The target was Protein S100 from birds (Neognathae), a member of a family of small calcium-binding proteins. Its site was a largely nonpolar surface formed by helices and their adjoining loops, with charged side chains around the rim.

Target sequence: MSTPLEDAMNTLIRIFHHYSGKEGDRYKLSKAELKELLASELTDFLSGQNDPLLVDKIMKDLDSNKDNEVDFNEFMTLVAALTVACNDFFEEQLKEEGF

The starting design was a helical minibinder of 84 residues: SLLKRRMLRSADRLEELVENGASDEEIIRQAEKLLRIAKQSKSRRVRMNAARLLYMIREYVRGLLSESEVKIYTTVLRIIINNQ

A model of the two together, with the target as the first chain:
């Protein structure tokens, strides 16, 4: 029986490969696959977004090796950014730093 | 809103400076400007993440954080601002 943290890790891995496994390089996300992943898996977070270039911008931010695809490590950079941004406990640190 | 628009323009300018290799001083000043604007937001999450971005910019100019990491956090801040 896996722990909740192990379940979360396995879920992230499974979701990435579900979308990356559809076409082309089965271990990297194309722009179309990234768009589908974001639209399907981050609906609440992205519900207010109407920028048609958002996926292009995310792809450009993450694609450090310039191959126009996102590997799992780059995907995890996005996941970390989103998780940190949603961490409401940071408010106490902000007050201590004078913000 | 006017505040939202000012924050988004400031975030766009910050990303431009990073991409174009502006001086460390210019980049830090722009991140500080974004935080000053964001402090007017009623959104706690906007204020917190603007402060986090300034911290990350300081790490970036020291070579401790990648351009990709800074750019994705800037994009995430835009998403949060737009959710207001």
């Amino acid at each position: 029986m896996s722990t909740p943290l192990e379940d979360a890790m396995n879920t992230l891995i499974r979701i990435f490969h579900h979308y990356s496994g559809k076409e082309g390089d089965r271990y990297k996300l194309s722009k179309a696959e990234l768009k589908e992943l974001l639209a399907s898996e981050l609906t609440d977070f992205l519900s207010g977004q109407n920028d048609p270039l958002l996926v292009d911008k995310i792809m450009k931010d993450l694609d450090s090796n310039k191959d126009n695809e996102v590997d799992f490590n780059e995907f995890m950079t996005l996941v970390a950014a989103l998780t940190v941004a949603c961490n409401d406990f940071f408010e106490e640190q902000l007050k201590e730093e004078g913000f | 809103s006017l505040l939202k628009r000012r924050m988004l323009r400031s975030a766009d300018r910050l990303e431009e400076l990073v991409e174009n290799g502006a001086s460390d001083e210019e980049i830090i000043r722009q991140a500080e400007k974004l935080l000053r604007i964001a402090k007017q937001s009623k959104s706690r999450r906007v204020r917190m993440n603007a402060a986090r971005l300034l911290y990350m910019i300081r790490e970036y100019v020291r070579g401790l954080l990648s351009e990709s990491e800074v750019k994705i956090y800037t994009t995430v801040l835009r998403i949060i601002i737009n959710n207001q």

The binder's helix 4 lay along the target's nonpolar residues, from F45 and L54 to L78 and V84. Its helix 3 met the target around A85, D88 and E91, and its helix 1 faced the target's K57, K60 and D61. All structures were computed, and each change in binding was a prediction model's assessment of the interface, with nothing measured. Every mutant was made from the best design so far and compared with it.

The first mutant carried E15->K, in the binder's helix 1. E15 had formed a salt bridge with the target's K57 while sitting close to the like charge of D61. This mutant was predicted to bind better. K15 now paired with D61, so reversing the charge probably kept the benefit of a salt bridge while removing a repulsion. Elsewhere, the binder's V76 gained contact with the target's A81, and the binder's E19 came close to D61. The swap was carried forward.

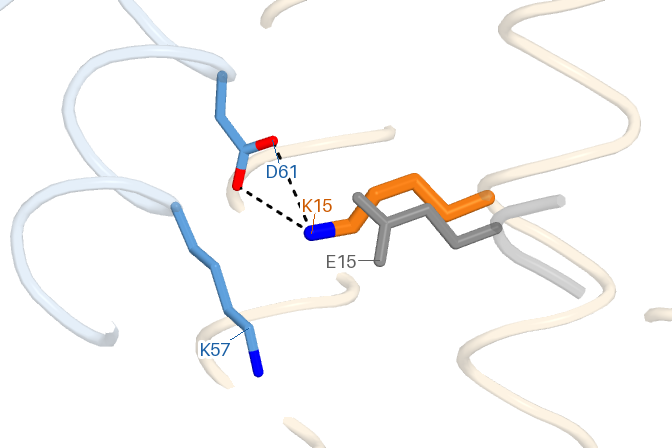
E15->K beside the target's K57 and D61, with the old side chain in gray, the new one in orange and the target's residues in blue. Each close-up shows one of several predicted models, with close polar atoms joined by dashes; the description keeps to bonds found in a majority of the models.

Next came A51->G + N83->Q. By this stage the binder's A51, in helix 3, had no steady contact with the target. N83, near the end of helix 4, hydrogen-bonded to the target's Q49 and to the backbone of F45. Predicted binding improved, and both swaps were kept. G51 also lacked a steady partner, and the longer Q83 retained only the bond to the F45 backbone. The binder's M48 and R52 lost their packing against the target's D88 and V84, respectively. These contacts did not explain the gain, and neither swap could be credited alone.

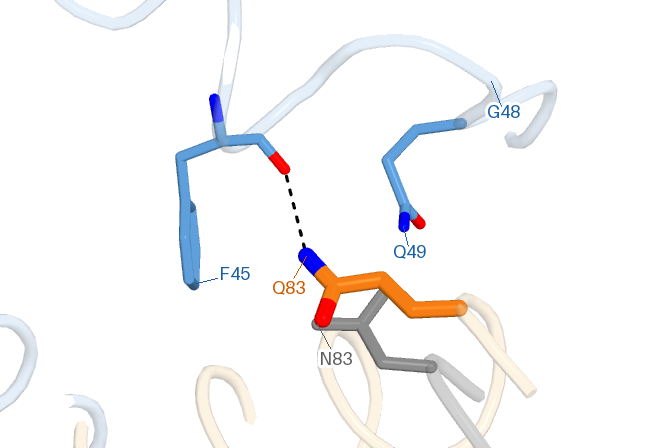
N83->Q with the target's F45, G48 and Q49.

Y73->F removed the hydroxyl from a ring in the binder's helix 4 that rested on the target's A81, V84 and A85. The model predicted better binding. F73 covered the same residues, all small and nonpolar, with side chains that offered a hydroxyl no partner. Phenylalanine probably preserved the fit without the cost of drawing a polar group out of water. This mutant became the best design so far.

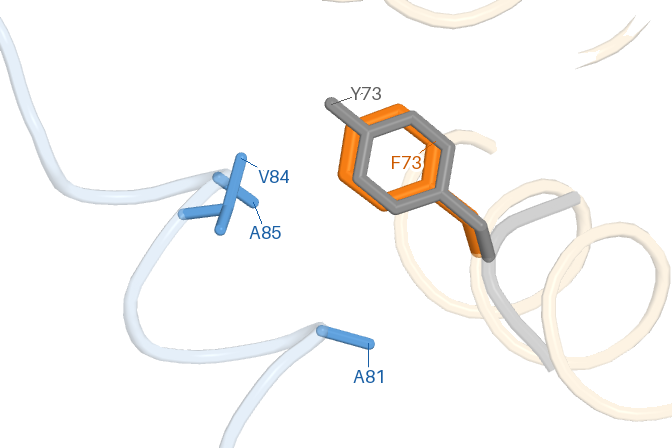
Y73->F with the target's A81, V84 and A85.

R52->F replaced an arginine in the binder's helix 3 that, in the current model, hydrogen-bonded to the backbone of the target's V84 and N87. The result was a worse predicted binder, and R52 stayed. F52 leaned against V84 but could not donate those bonds. The binder's F73 also lost the target's A85, although V76 picked up A81. Nonpolar contact seemed a poor substitute for satisfying the target's backbone oxygens.

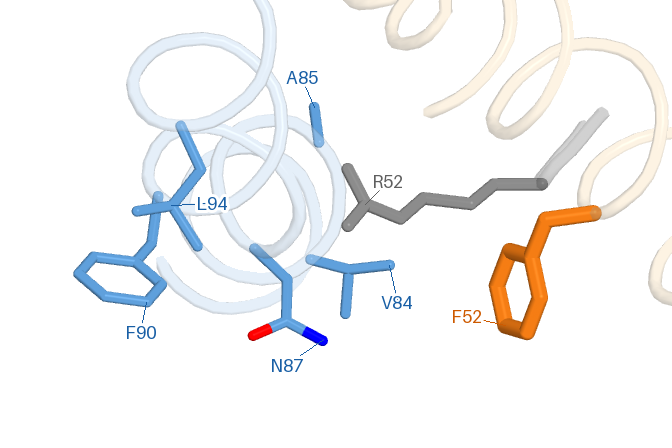
R52->F with the target's V84, A85, N87, F90 and L94.

With F73->L, an aliphatic side chain took the place of the binder's ring over the target's A81, V84 and A85. Predicted binding fell sharply, and the swap was dropped. L73 reached only A81. Since tyrosine and phenylalanine had both spanned the patch, being nonpolar was apparently not enough, and the position likely needed the breadth of an aromatic ring.

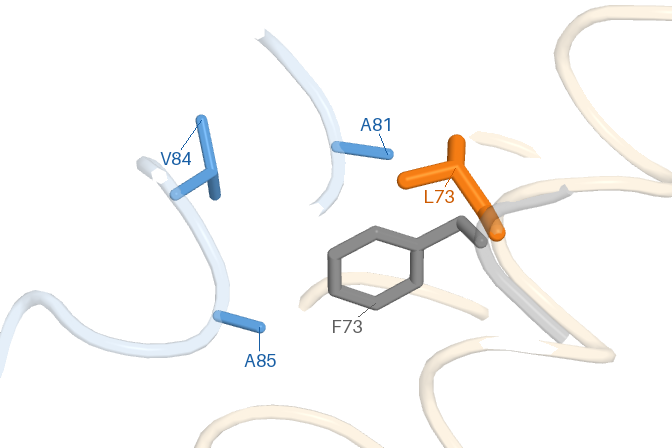
F73->L with the target's A81, V84 and A85.

R52->I put a branched nonpolar residue where the binder's arginine bonded to the backbone of the target's V84 and N87. This mutant was expected to bind worse and was set aside. Like phenylalanine, I52 touched V84 without forming hydrogen bonds, and again the binder's F73 lost A85 while V76 gained A81. The same pattern from differently shaped side chains suggested that the missing arginine was the problem.

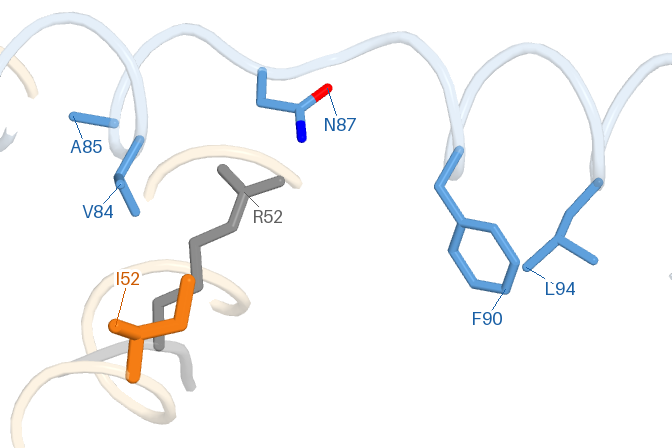
R52->I with the target's V84, A85, N87, F90 and L94.

M48->F + R52->L changed neighboring turns of the binder's helix 3. M48 lay against the target's D88 and E91 in the current model, and R52 held the backbone of V84 and N87. Together the swaps were predicted to bind far worse, and neither was kept. F48 shifted to the target's F90 and L94, L52 only grazed V84, and the changes at the binder's F73 and V76 recurred. Losing the arginine's bonds probably contributed, but the extra damage could not be assigned to either swap alone.

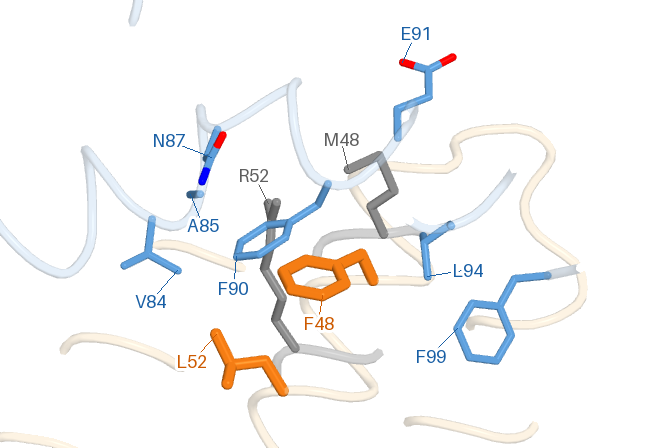
M48->F + R52->L with the target's V84, A85, N87, F90, E91, L94 and F99.

R47->E reversed a charge in the binder's helix 3, at a residue with no steady target contact. Binding was predicted to be much worse, so R47 remained. E47 merely brushed the target's F99, but the binder's R45 lost its salt bridge with D88, and R52 lost its bonds to the V84 and N87 backbone. This end of the target was acidic, so less positive charge on helix 3 may have unsettled the neighboring interactions. A residue could evidently matter without touching the target.

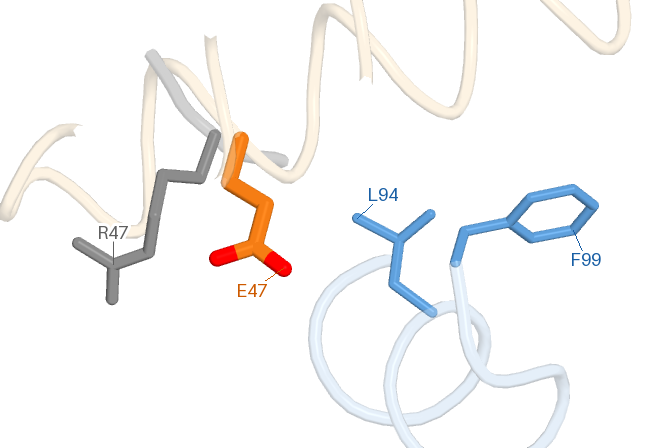
R47->E with the target's L94 and F99.

In helix 4, K71->L replaced a binder lysine that rested against the target's D61. The prediction was essentially unchanged, and the best design so far retained K71. L71 made the same contact. The lysine had formed no salt bridge there, so its nonpolar stem was probably what counted, and leucine could stand in for it.

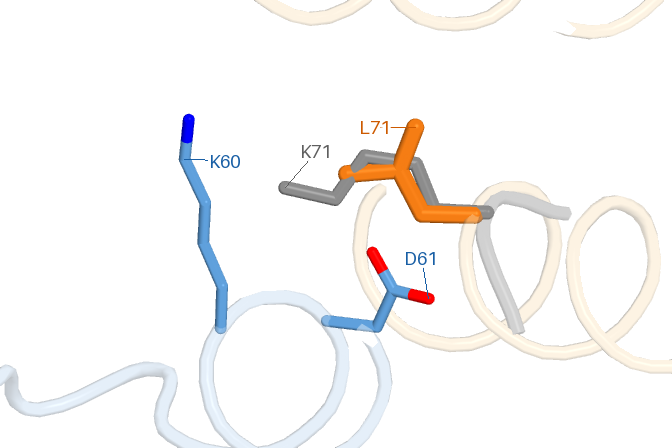
K71->L with the target's K60 and D61.

I72->L moved the branch point of a binder side chain nestled among the target's I58, D61, L62 and L78. The mutant came out worse in predicted binding and was not kept. L72 gave up I58, held the others and added T77 and A81, while the binder's R44 lost its salt bridge with the target's E91. Isoleucine's shape probably suited the pocket better, and touching additional residues did not make up for the altered fit.

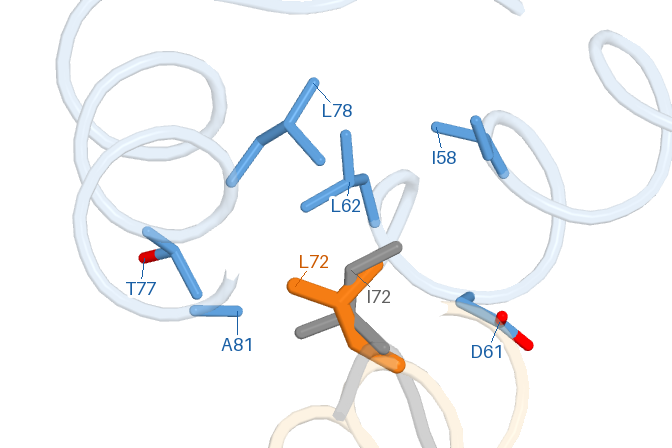
I72->L with the target's I58, D61, L62, T77, L78 and A81.

T75->Y enlarged a residue of the binder's helix 4 that hydrogen-bonded to the target's D61. A large drop in predicted binding followed, and T75 stayed. Y75 reached across the target's L54, K57 and I58 to bond with D51, abandoning D61. The short threonine's bond was probably worth more than these new contacts, and the ring may have been too bulky for the space between the helices.

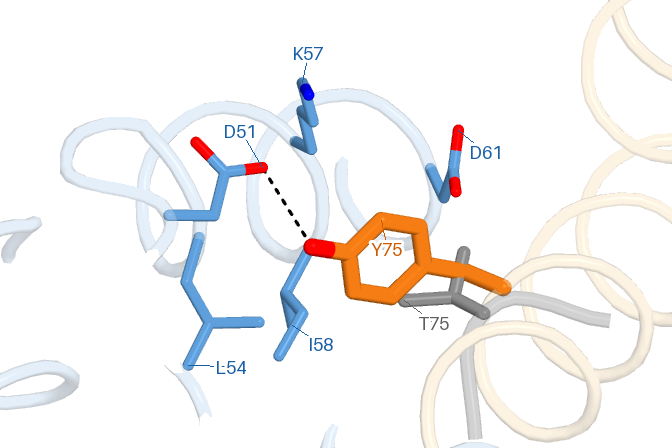
T75->Y with the target's D51, L54, K57, I58 and D61.

I79->F concerned a binder residue that sat against the target's F45, L46, Q49 and L54 and made a backbone hydrogen bond to Q49. The mutant was predicted to bind worse, so isoleucine was retained. F79 touched the same residues, but the hydrogen bond disappeared, as did the contact between the binder's I80 and the target's F45. The larger ring likely nudged this end of helix 4 out of its close fit.

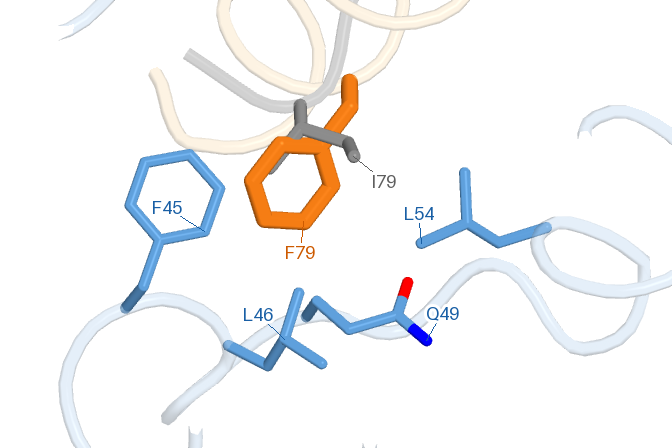
I79->F with the target's F45, L46, Q49 and L54.

E19->A removed an acid from the binder's helix 1 that lay near the target's negatively charged D61. Predicted binding stayed about level, and the swap was not adopted. A19 had no steady target contact. The repulsion was presumably mild at this edge of the interface, leaving little to gain by removing it.

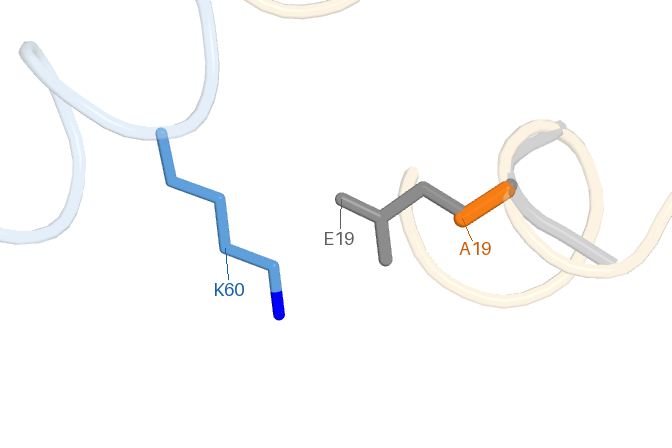
E19->A with the target's K60.

V76->I added a methyl group to a residue of the binder's helix 4 that touched the target's L82. It made no clear difference to predicted binding, and V76 stayed. I76 kept L82 and also reached A81. There appeared to be room for the extra carbon, though filling it brought no evident benefit.

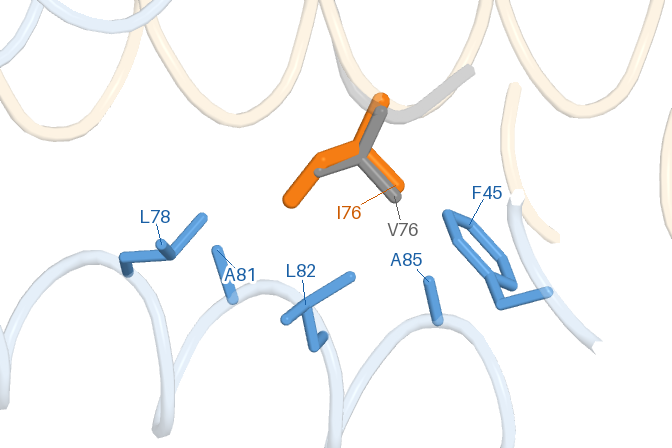
V76->I with the target's F45, L78, A81, L82 and A85.

K15->R + R47->S altered the binder's helices 1 and 3. K15 formed the salt bridge with the target's D61, while R47 had no steady partner. The pair was predicted to bind worse and was discarded. R15 preserved the bridge, S47 remained out of steady contact, and the binder's R45 gained contact with the target's C86, none of which explained the decline. Losing positive charge at position 47 would fit the glutamate result, but these swaps were not tested separately.

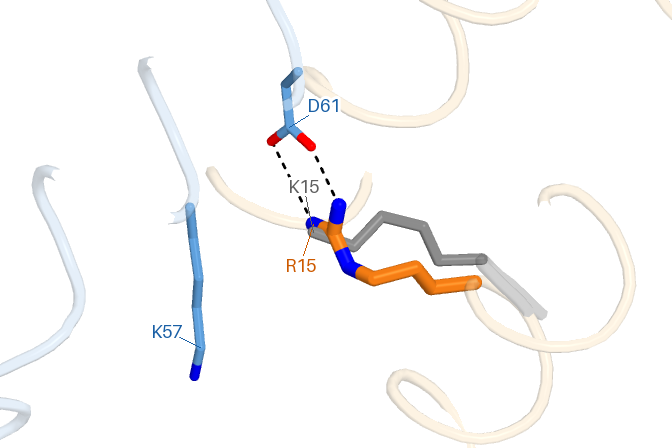
K15->R with the target's K57 and D61.

E69->G + I80->F changed both ends of the binder's helix 4 contact surface. E69 only skimmed the target's T77, and I80 lay against F45 and A85. Worse binding was predicted, and neither swap was kept. G69 and F80 had the same partners as before, so the contacts gave no explanation. Glycine may have loosened the helix, or the ring may have crowded its neighbors.

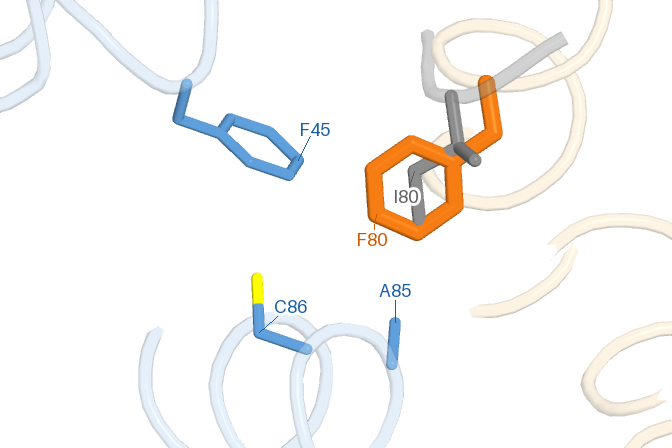
I80->F with the target's F45, A85 and C86.

The best design overall carried E15->K + A51->G + Y73->F + N83->Q. It was predicted to bind far better than the starting design, and its interface was modelled with confidence.

Final sequence: SLLKRRMLRSADRLKELVENGASDEEIIRQAEKLLRIAKQSKSRRVRMNAGRLLYMIREYVRGLLSESEVKIFTTVLRIIINQQ

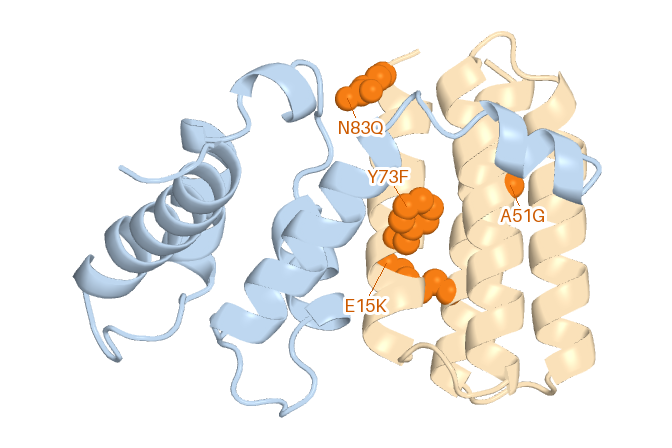
The final complex, with the target in pale blue, the binder in pale orange and the side chains that differ from the start as orange spheres.

For this target, the predictions favored a helix with closely fitted nonpolar side chains. Binder position 73 did best with phenylalanine spanning the target's A81, V84 and A85. Isoleucine suited position 72, in the pocket of the target's I58, L62 and L78, and position 79, against F45, L46 and L54. Position 76 accepted valine or isoleucine, and position 71 lysine or leucine. Around this core, the predictions favored lysine at 15 and a small hydrogen-bonding residue at 75, both directed at the target's D61, and arginine at 52 for the backbone of V84 and N87. They also favored keeping helix 3 positively charged, including R47, opposite the target's D88 and E91. The changes to avoid were an acid at binder position 15 or 47, nonpolar residues at 52, leucine at 72 or 73, and aromatic bulk at 75 or 79.